Client: The target is a bacterial acylphosphatase: MALGTRNYNVSGQVQGVGYRWFVMRRAHALGIVGWVRNRRDGTVEVWAEGEETVLDELEKELREGPPGASVRELHGGSVNSSGTHTDFIVRY

The starting antibody Fv, numbered sequentially along each chain, is: VH: EVQLVQSGAEVKKPGSSVKVSCKASGYTFTSYFMHWVRQAPGQGLEWIGEILPKLGMANYNQKFKDRATLTVDKSTSTAYMELSSLRSEDTAVYYCARNESLRPDEYGLAIWGQGTLVTVSS VL: DIQMTQSPSSVSASVGDRVTITCKASQGVRNYLAWYQQKPGKSPKLLIYAANTLASGVPSRFSDSGSGTDFTLTISSLQPEDFATYFCQQSYSTPFTFGGGTKVEIK

The two are predicted to dock like this:
Amino acid sequence: MALGTRNYNVSGQVQGVGYRWFVMRRAHALGIVGWVRNRRDGTVEVWAEGEETVLDELEKELREGPPGASVRELHGGSVNSSGTHTDFIVRY
Amino acid sequence: EVQLVQSGAEVKKPGSSVKVSCKASGYTFTSYFMHWVRQAPGQGLEWIGEILPKLGMANYNQKFKDRATLTVDKSTSTAYMELSSLRSEDTAVYYCARNESLRPDEYGLAIWGQGTLVTVSS
Amino acid sequence: DIQMTQSPSSVSASVGDRVTITCKASQGVRNYLAWYQQKPGKSPKLLIYAANTLASGVPSRFSDSGSGTDFTLTISSLQPEDFATYFCQQSYSTPFTFGGGTKVEIK
Repeated sequence: MALGTRNYNVSGQVQGVGYRWFVMRRAHALGIVGWVRNRRDGTVEVWAEGEETVLDELEKELREGPPGASVRELHGGSVNSSGTHTDFIVRY
Repeated sequence: EVQLVQSGAEVKKPGSSVKVSCKASGYTFTSYFMHWVRQAPGQGLEWIGEILPKLGMANYNQKFKDRATLTVDKSTSTAYMELSSLRSEDTAVYYCARNESLRPDEYGLAIWGQGTLVTVSS
Repeated sequence: DIQMTQSPSSVSASVGDRVTITCKASQGVRNYLAWYQQKPGKSPKLLIYAANTLASGVPSRFSDSGSGTDFTLTISSLQPEDFATYFCQQSYSTPFTFGGGTKVEIK
């Protein structure tokens, strides 16, 4: 079982459509820690720490998003861990 | 044994507020979303919102966003739903409920409180 | 919001009958679909979640078929305790909406 850290930026119609809550629910269900936030450029940023297989599942969910969202691109991937998260939160 | 025990029935006048409690036992309260659902007499079910007790963060059905407030008290494992500016159409049984699992494909409301009848009449 | 349309609104049936209830979502919900049974004066009881998984303690005469937008709850041989109202619910996207219900009554 391999632990990893991922940082993603999600573009499209992803703000104001329940995307951050969707991500938080998925991360909580998968046991992933980190955070999600809206960025001023209209994208959503996700920081996720967990087992690599559950991180792969989260990535698939991020690409689909909830029905109200329209995901254009998902950028990012593996990064070095900051190492201290204990839950998954919505950040502002 | 997992249980959700709700506060008793209430009779309210239009324009007032009601706060229904839901005491959880038998599981780790902070780890599961708590949902609130209502059912008008002889009618279907309507989802009000959900709260994650660990963070105190709530998400609402837009229909109720301006009038409903979901809160928790982690020290007593109790969830609360407050509905303000009551009208006669708010007469319903209000339920708290917990999902079966945190897995997204296994998501269903398996544990329900007994319900709290709120009657709004002049 | 995802609208959930159930049909029929009621069914008259006899013990032993096969009963089918349909639920249609206005948008795809993948397999994020649950079914509930409710008897008068009681809280709803979860029957099926994830579109085709029986909840704990639910008899095998209950089943679901379908995915995406069209789902069917089947009771293969109706028992006296199955006379109740049945609701579908999607849990794909908030608000988590319910169907309008189907009342199964004794003929």

Consultant: Every structure discussed here, and every gain, loss or tie in binding, is computed rather than measured.

Client: The first step is VH F33M+L52D. F33 rests against the target's W21, R25 and H28, and L52 against H28. Is this an improvement or a regression?

Consultant: A predicted regression, with no reliable placement of the antibody. Losing an aromatic ring and putting a charge in place of leucine may both spoil the packing. The starting design remains our template, the best design so far.

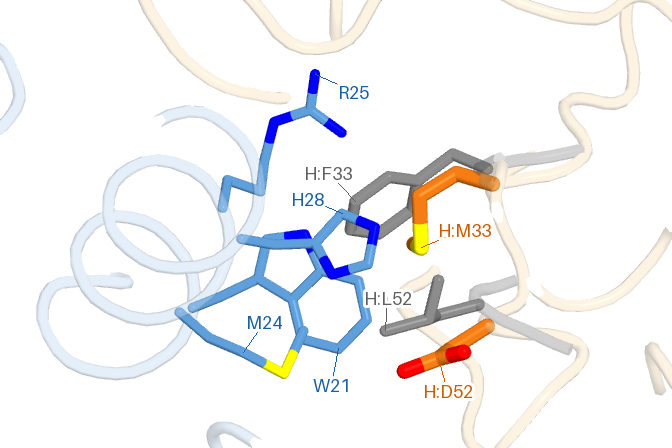
VH F33M+L52D overlaid on the template's pose near target W21, R25 and H28, with old side chains gray, new ones orange and target residues blue. Dashes in these pictures mark polar contacts in a single prediction; a bond that most other predictions lack is treated as absent in the text.

Client: VH N59 lies against target W21. Is N59D a stronger binder, a weaker binder, or no change?

Consultant: A weaker binder, as modelled, and its pose is uncertain. The size hardly changes, so the likely problem is a charge beside the tryptophan ring.

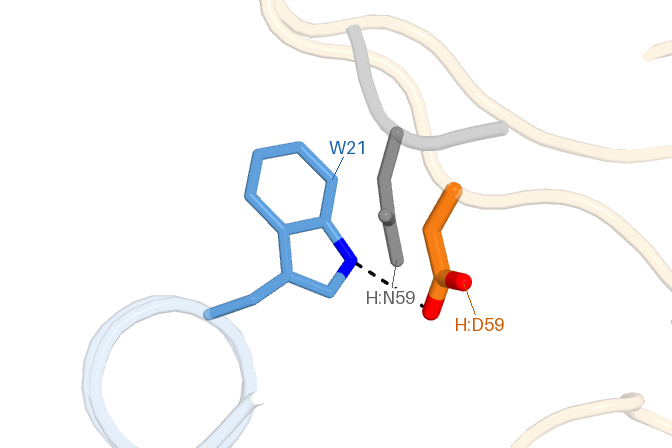
VH N59D beside target W21.

Client: VH P104 touches target R26 and A29, while VH Y107 leans on target R25 and hydrogen-bonds to it. How would you characterise P104L+Y107I?

Consultant: Neutral: predicted binding is about the same, so the template stays. L104 still meets R26, while I107 only grazes R25. The tyrosine's hydrogen bond seems dispensable here, unless the leucine compensates.

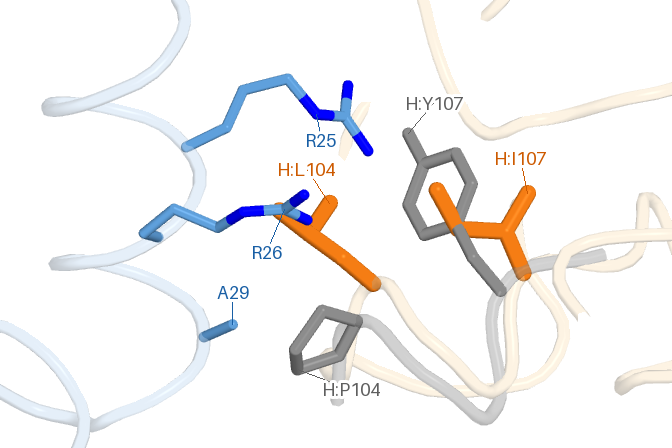
VH P104L+Y107I with target R25, R26 and A29.

Client: VL R30 forms salt bridges with target E61 and E64, and VH F33 covers target W21, R25 and H28. Is binding diminished by VH F33Q + VL R30H?

Consultant: Yes, in the prediction, and no dependable pose emerges. Glutamine lacks the aromatic face, and a mostly neutral histidine is a poor partner for two glutamates. Either could be responsible.

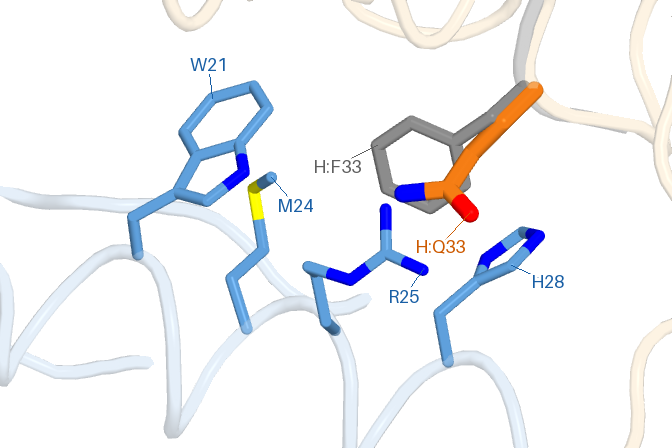
VH F33Q overlaid on the template's pose near target W21, R25 and H28.

Client: Next is VH F33S + VL Q27M, changing that same ring and a glutamine that skims target P67. Favourable or unfavourable?

Consultant: Unfavourable by computation, with the binding geometry unresolved. Little serine probably leaves a gap against the target's helix, though the methionine's share is unknown.

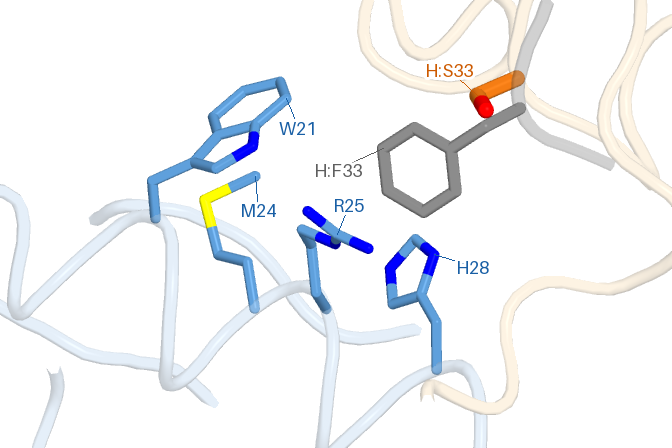
VH F33S with target W21, M24, R25 and H28.

Client: VH E50 sits against target W21 and R25, with a hydrogen bond to the first and a salt bridge to the second. VH L52 touches target H28. True or false: E50V+L52F would boost affinity.

Consultant: False; predicted affinity goes down, and there is no trustworthy pose. Valine can make neither polar bond, a plausible cost, and phenylalanine may also crowd H28.

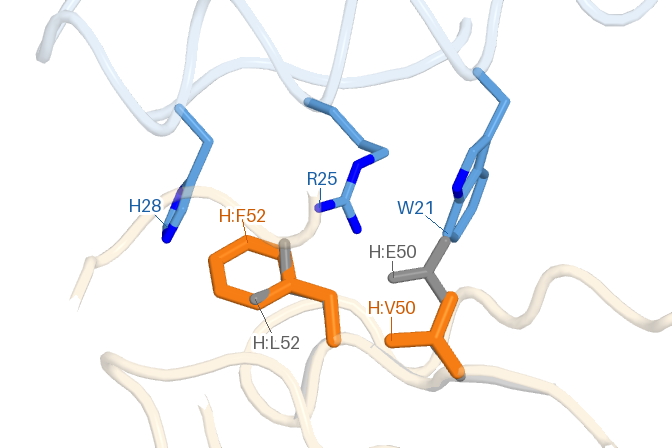
VH E50V+L52F overlaid on the template's pose near target W21, R25 and H28.

Client: VH E100 has no consistent contact with the target. Is E100L an improvement or a regression?

Consultant: A computed regression, without a settled pose. The contacts don't explain it; perhaps the glutamate helps shape CDR-H3.

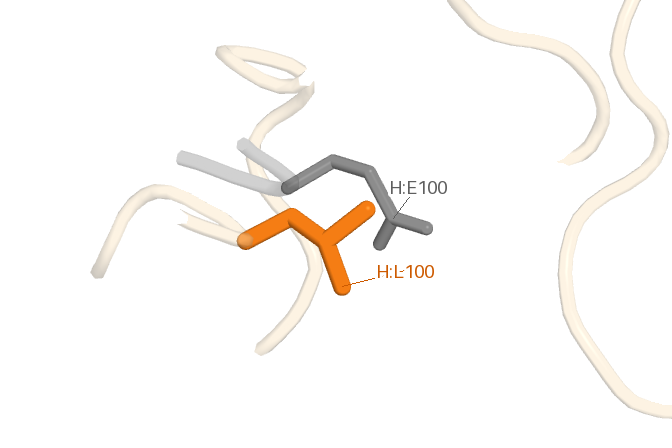
VH E100L, with no target residue near enough to show.

Client: VH L102 lies against target H28 and A29, and VL Q27 only brushes target P67. Sort VH L102A + VL Q27Y: stronger, weaker, or no change?

Consultant: A stronger predicted binder, and the new template. A102 gives up the leucine's contacts, while Y27 settles against P67. VL Y32 now meets target R26, and VL Y92 target F22. In exchange, VH Y107 loses its packing with target R25, VL S93 leaves P67, and VL R30 nears the like charge of R26. Aromatic rings pair well with proline, which may explain the gain, but neither substitution is tested alone.

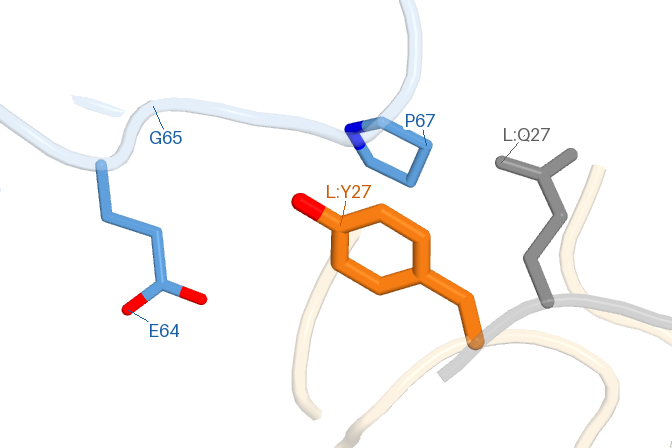
VL Q27Y with target E64, G65 and P67.

Client: VH A102 has no lasting target contact, and VL S91 scarcely reaches target R26. What is the effect of VH A102G + VL S91A?

Consultant: Neutral: modelled binding is essentially unaltered, and the pair is not kept. Neither new residue holds a contact, so there was probably little to lose.

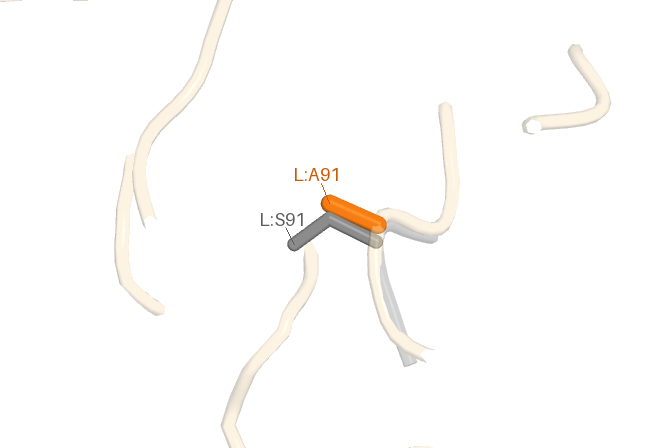
VL S91A, with no target residue within drawing range.

Client: VH N99 just grazes target R25. Is binding diminished in the N99E variant?

Consultant: No; it is predicted to be greatly enhanced, and this becomes the template. E99 makes a salt bridge to R25, joining VH E50. Arginine can engage two carboxylates at once, which likely drives the gain. VL Y92 also picks up target P67, while VH L55 loses target I89 and VL F96 loses R25.

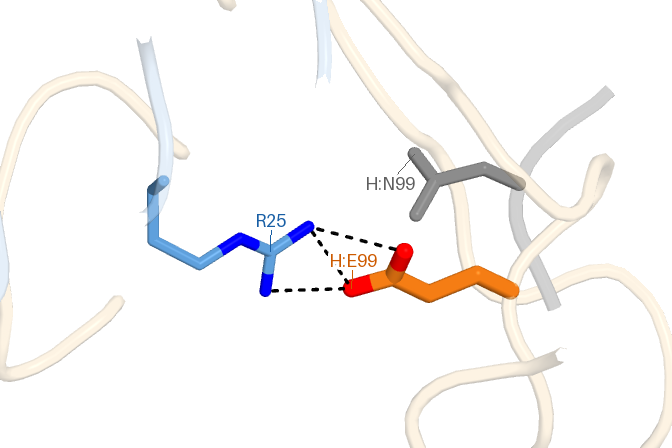
VH N99E beside target R25.

Client: VH R103 rests on target G31. Is R103L favourable or unfavourable?

Consultant: Strongly unfavourable, by prediction. Leucine finds no stable contact, and VL Y92 slips off target P67. Arginine's long reach and polar tip apparently suit this spot just past the helix.

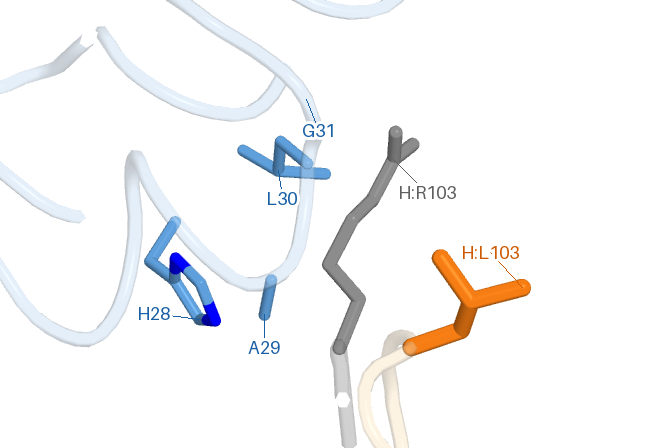
VH R103L with target H28, A29, L30 and G31.

Client: VH F33 now contacts target W21, M24, R25 and H28, and VH L55 touches target D87. True or false: F33Q+L55Y would raise affinity.

Consultant: False; expected affinity falls sharply, and the antibody has no clear placement. Losing the phenylalanine is again a suspect, although tyrosine's bulk at 55 could contribute.

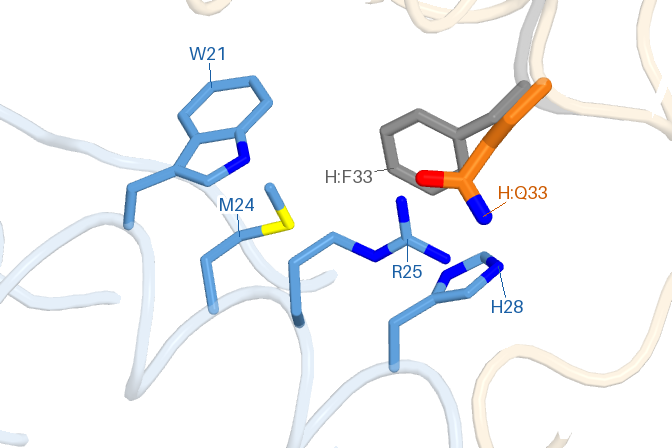
VH F33Q overlaid on the template's pose near target W21, M24, R25 and H28.

Client: VH P104 now only skims target R25 and A29, while VL Y32 lies against target R26 and hydrogen-bonds to it. Is VH P104E + VL Y32Q an improvement or a regression?

Consultant: A large predicted regression. E104 hardly reaches R25, Q32 only brushes R26, and VL Y92 loses target P67. Glutamine seems unable to replace a ring lying along arginine, but removing the proline may also loosen CDR-H3.

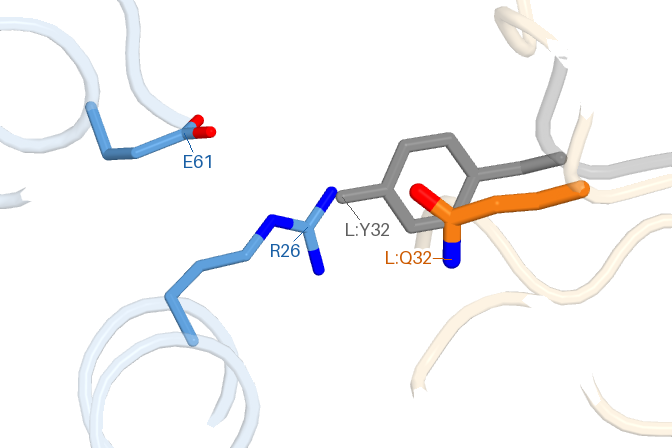
VL Y32Q with target R26 and E61.

Client: VH E50 still has its hydrogen bond to target W21 and salt bridge to R25. Which bin takes E50D: stronger, weaker, or no change?

Consultant: Far weaker, as computed, with no convincing pose. Aspartate keeps the charge but is one carbon shorter, suggesting that reach matters as well as charge.

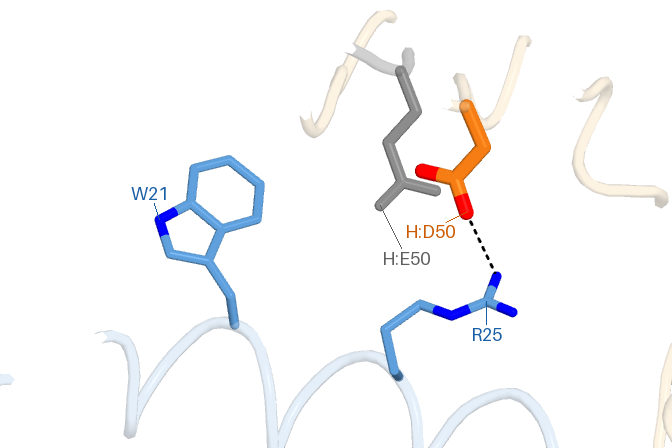
VH E50D with target W21 and R25.

Client: VH D105 lightly touches target A29, and VH E106 has no regular target partner. How would you characterise D105L+E106Y?

Consultant: Favourable: predicted binding improves, and both join the template. L105 still only grazes A29, and Y106 holds no contact. Elsewhere, VH R103 gains a hydrogen bond to the backbone of target H28, VH Y107 gains one to target R26, and VL Y92 packs against target E64. The benefit looks indirect: replacing two adjacent acids may let the loop sit better.

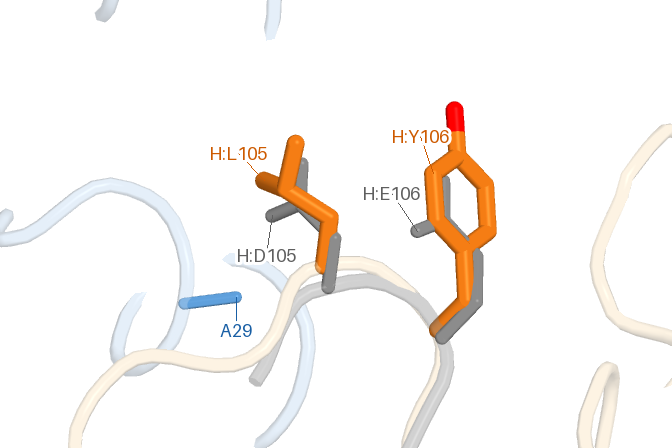
VH D105L+E106Y near target A29.

Client: VH F33 spans target W21, M24, R25 and H28, and VL Y27 rests on target P67. Does VH F33N + VL Y27L diminish binding?

Consultant: Yes, severely in the prediction, leaving the pose in doubt. Two separate patches each lose an aromatic ring, probably costing packing, though I can't apportion the damage.

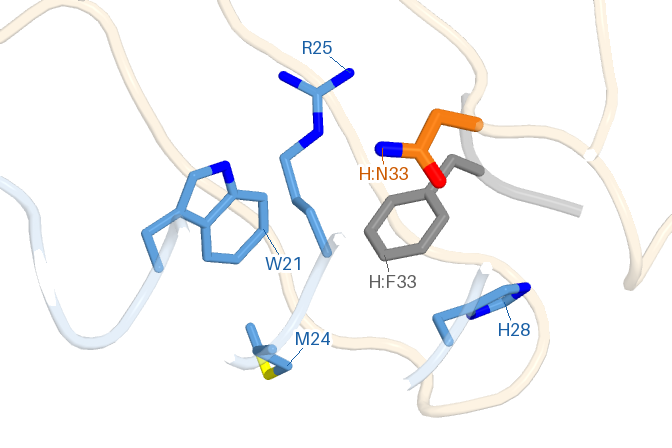
VH F33N with target W21, M24, R25 and H28.

Client: VH L52 touches target H28. VH R103 hydrogen-bonds to that histidine's side chain and backbone and lies against target G31. Is L52H+R103G favourable or unfavourable?

Consultant: Very unfavourable, as modelled, and no pose is reliable. Glycine cannot supply arginine's side-chain bonds, which fits the R103L result, but histidine at 52 may hurt too.

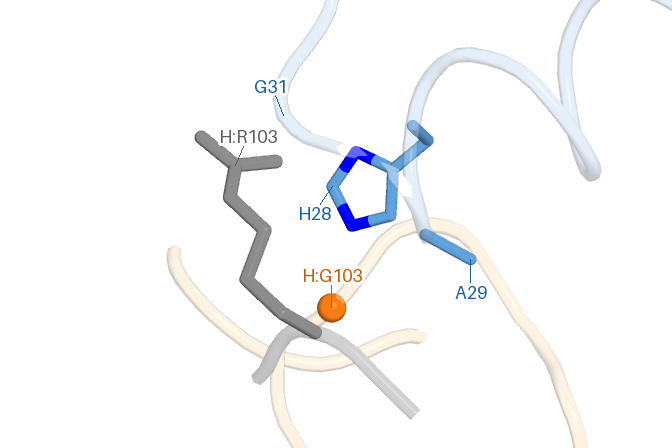
VH R103G overlaid on the template's pose near target H28, A29 and G31.

Client: Which design comes out best overall?

Consultant: The one carrying VH N99E+L102A+D105L+E106Y and VL Q27Y. It is predicted to bind far better than the start, with a confidently modelled interface: VH: EVQLVQSGAEVKKPGSSVKVSCKASGYTFTSYFMHWVRQAPGQGLEWIGEILPKLGMANYNQKFKDRATLTVDKSTSTAYMELSSLRSEDTAVYYCAREESARPLYYGLAIWGQGTLVTVSS VL: DIQMTQSPSSVSASVGDRVTITCKASYGVRNYLAWYQQKPGKSPKLLIYAANTLASGVPSRFSDSGSGTDFTLTISSLQPEDFATYFCQQSYSTPFTFGGGTKVEIK

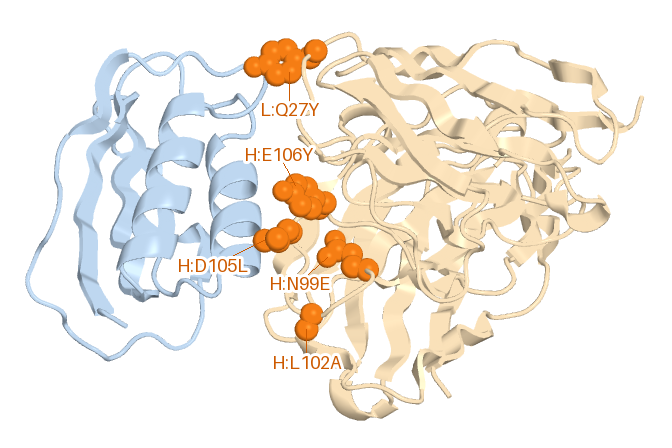
The final complex, with the target pale blue, the antibody pale orange and side chains that differ from the start as orange spheres.

Client: So what does this target want from a binder?

Consultant: The predictions favour an aromatic ring at VH 33 against the helix bearing target W21, M24, R25 and H28, and glutamates at VH 50 and 99 around R25. They also favour arginine at VH 103, reaching target H28 and G31. Single substitutions support those three charged residues. Every variant lacking F33 fares worse, though each carries a second change.

On VL, the models favour tyrosines: Y27 on target P67 and Y32 along target R26, both judged from paired substitutions. VL Y92, never varied, touches target F22, E64 and P67, and VL R30 pairs with target E61 and E64. Leucine and tyrosine together are preferred to acids at VH 105 and 106, despite little direct contact.

The predictions argue against shortening VH E50, putting aspartate at VH 59 beside target W21, or swapping VH R103 or E100 for leucine. Be cautious with VH L52 too, since every pair that alters it loses ground. Added negative charge appears to pay where it reaches a positive partner, as VH E99 does with target R25.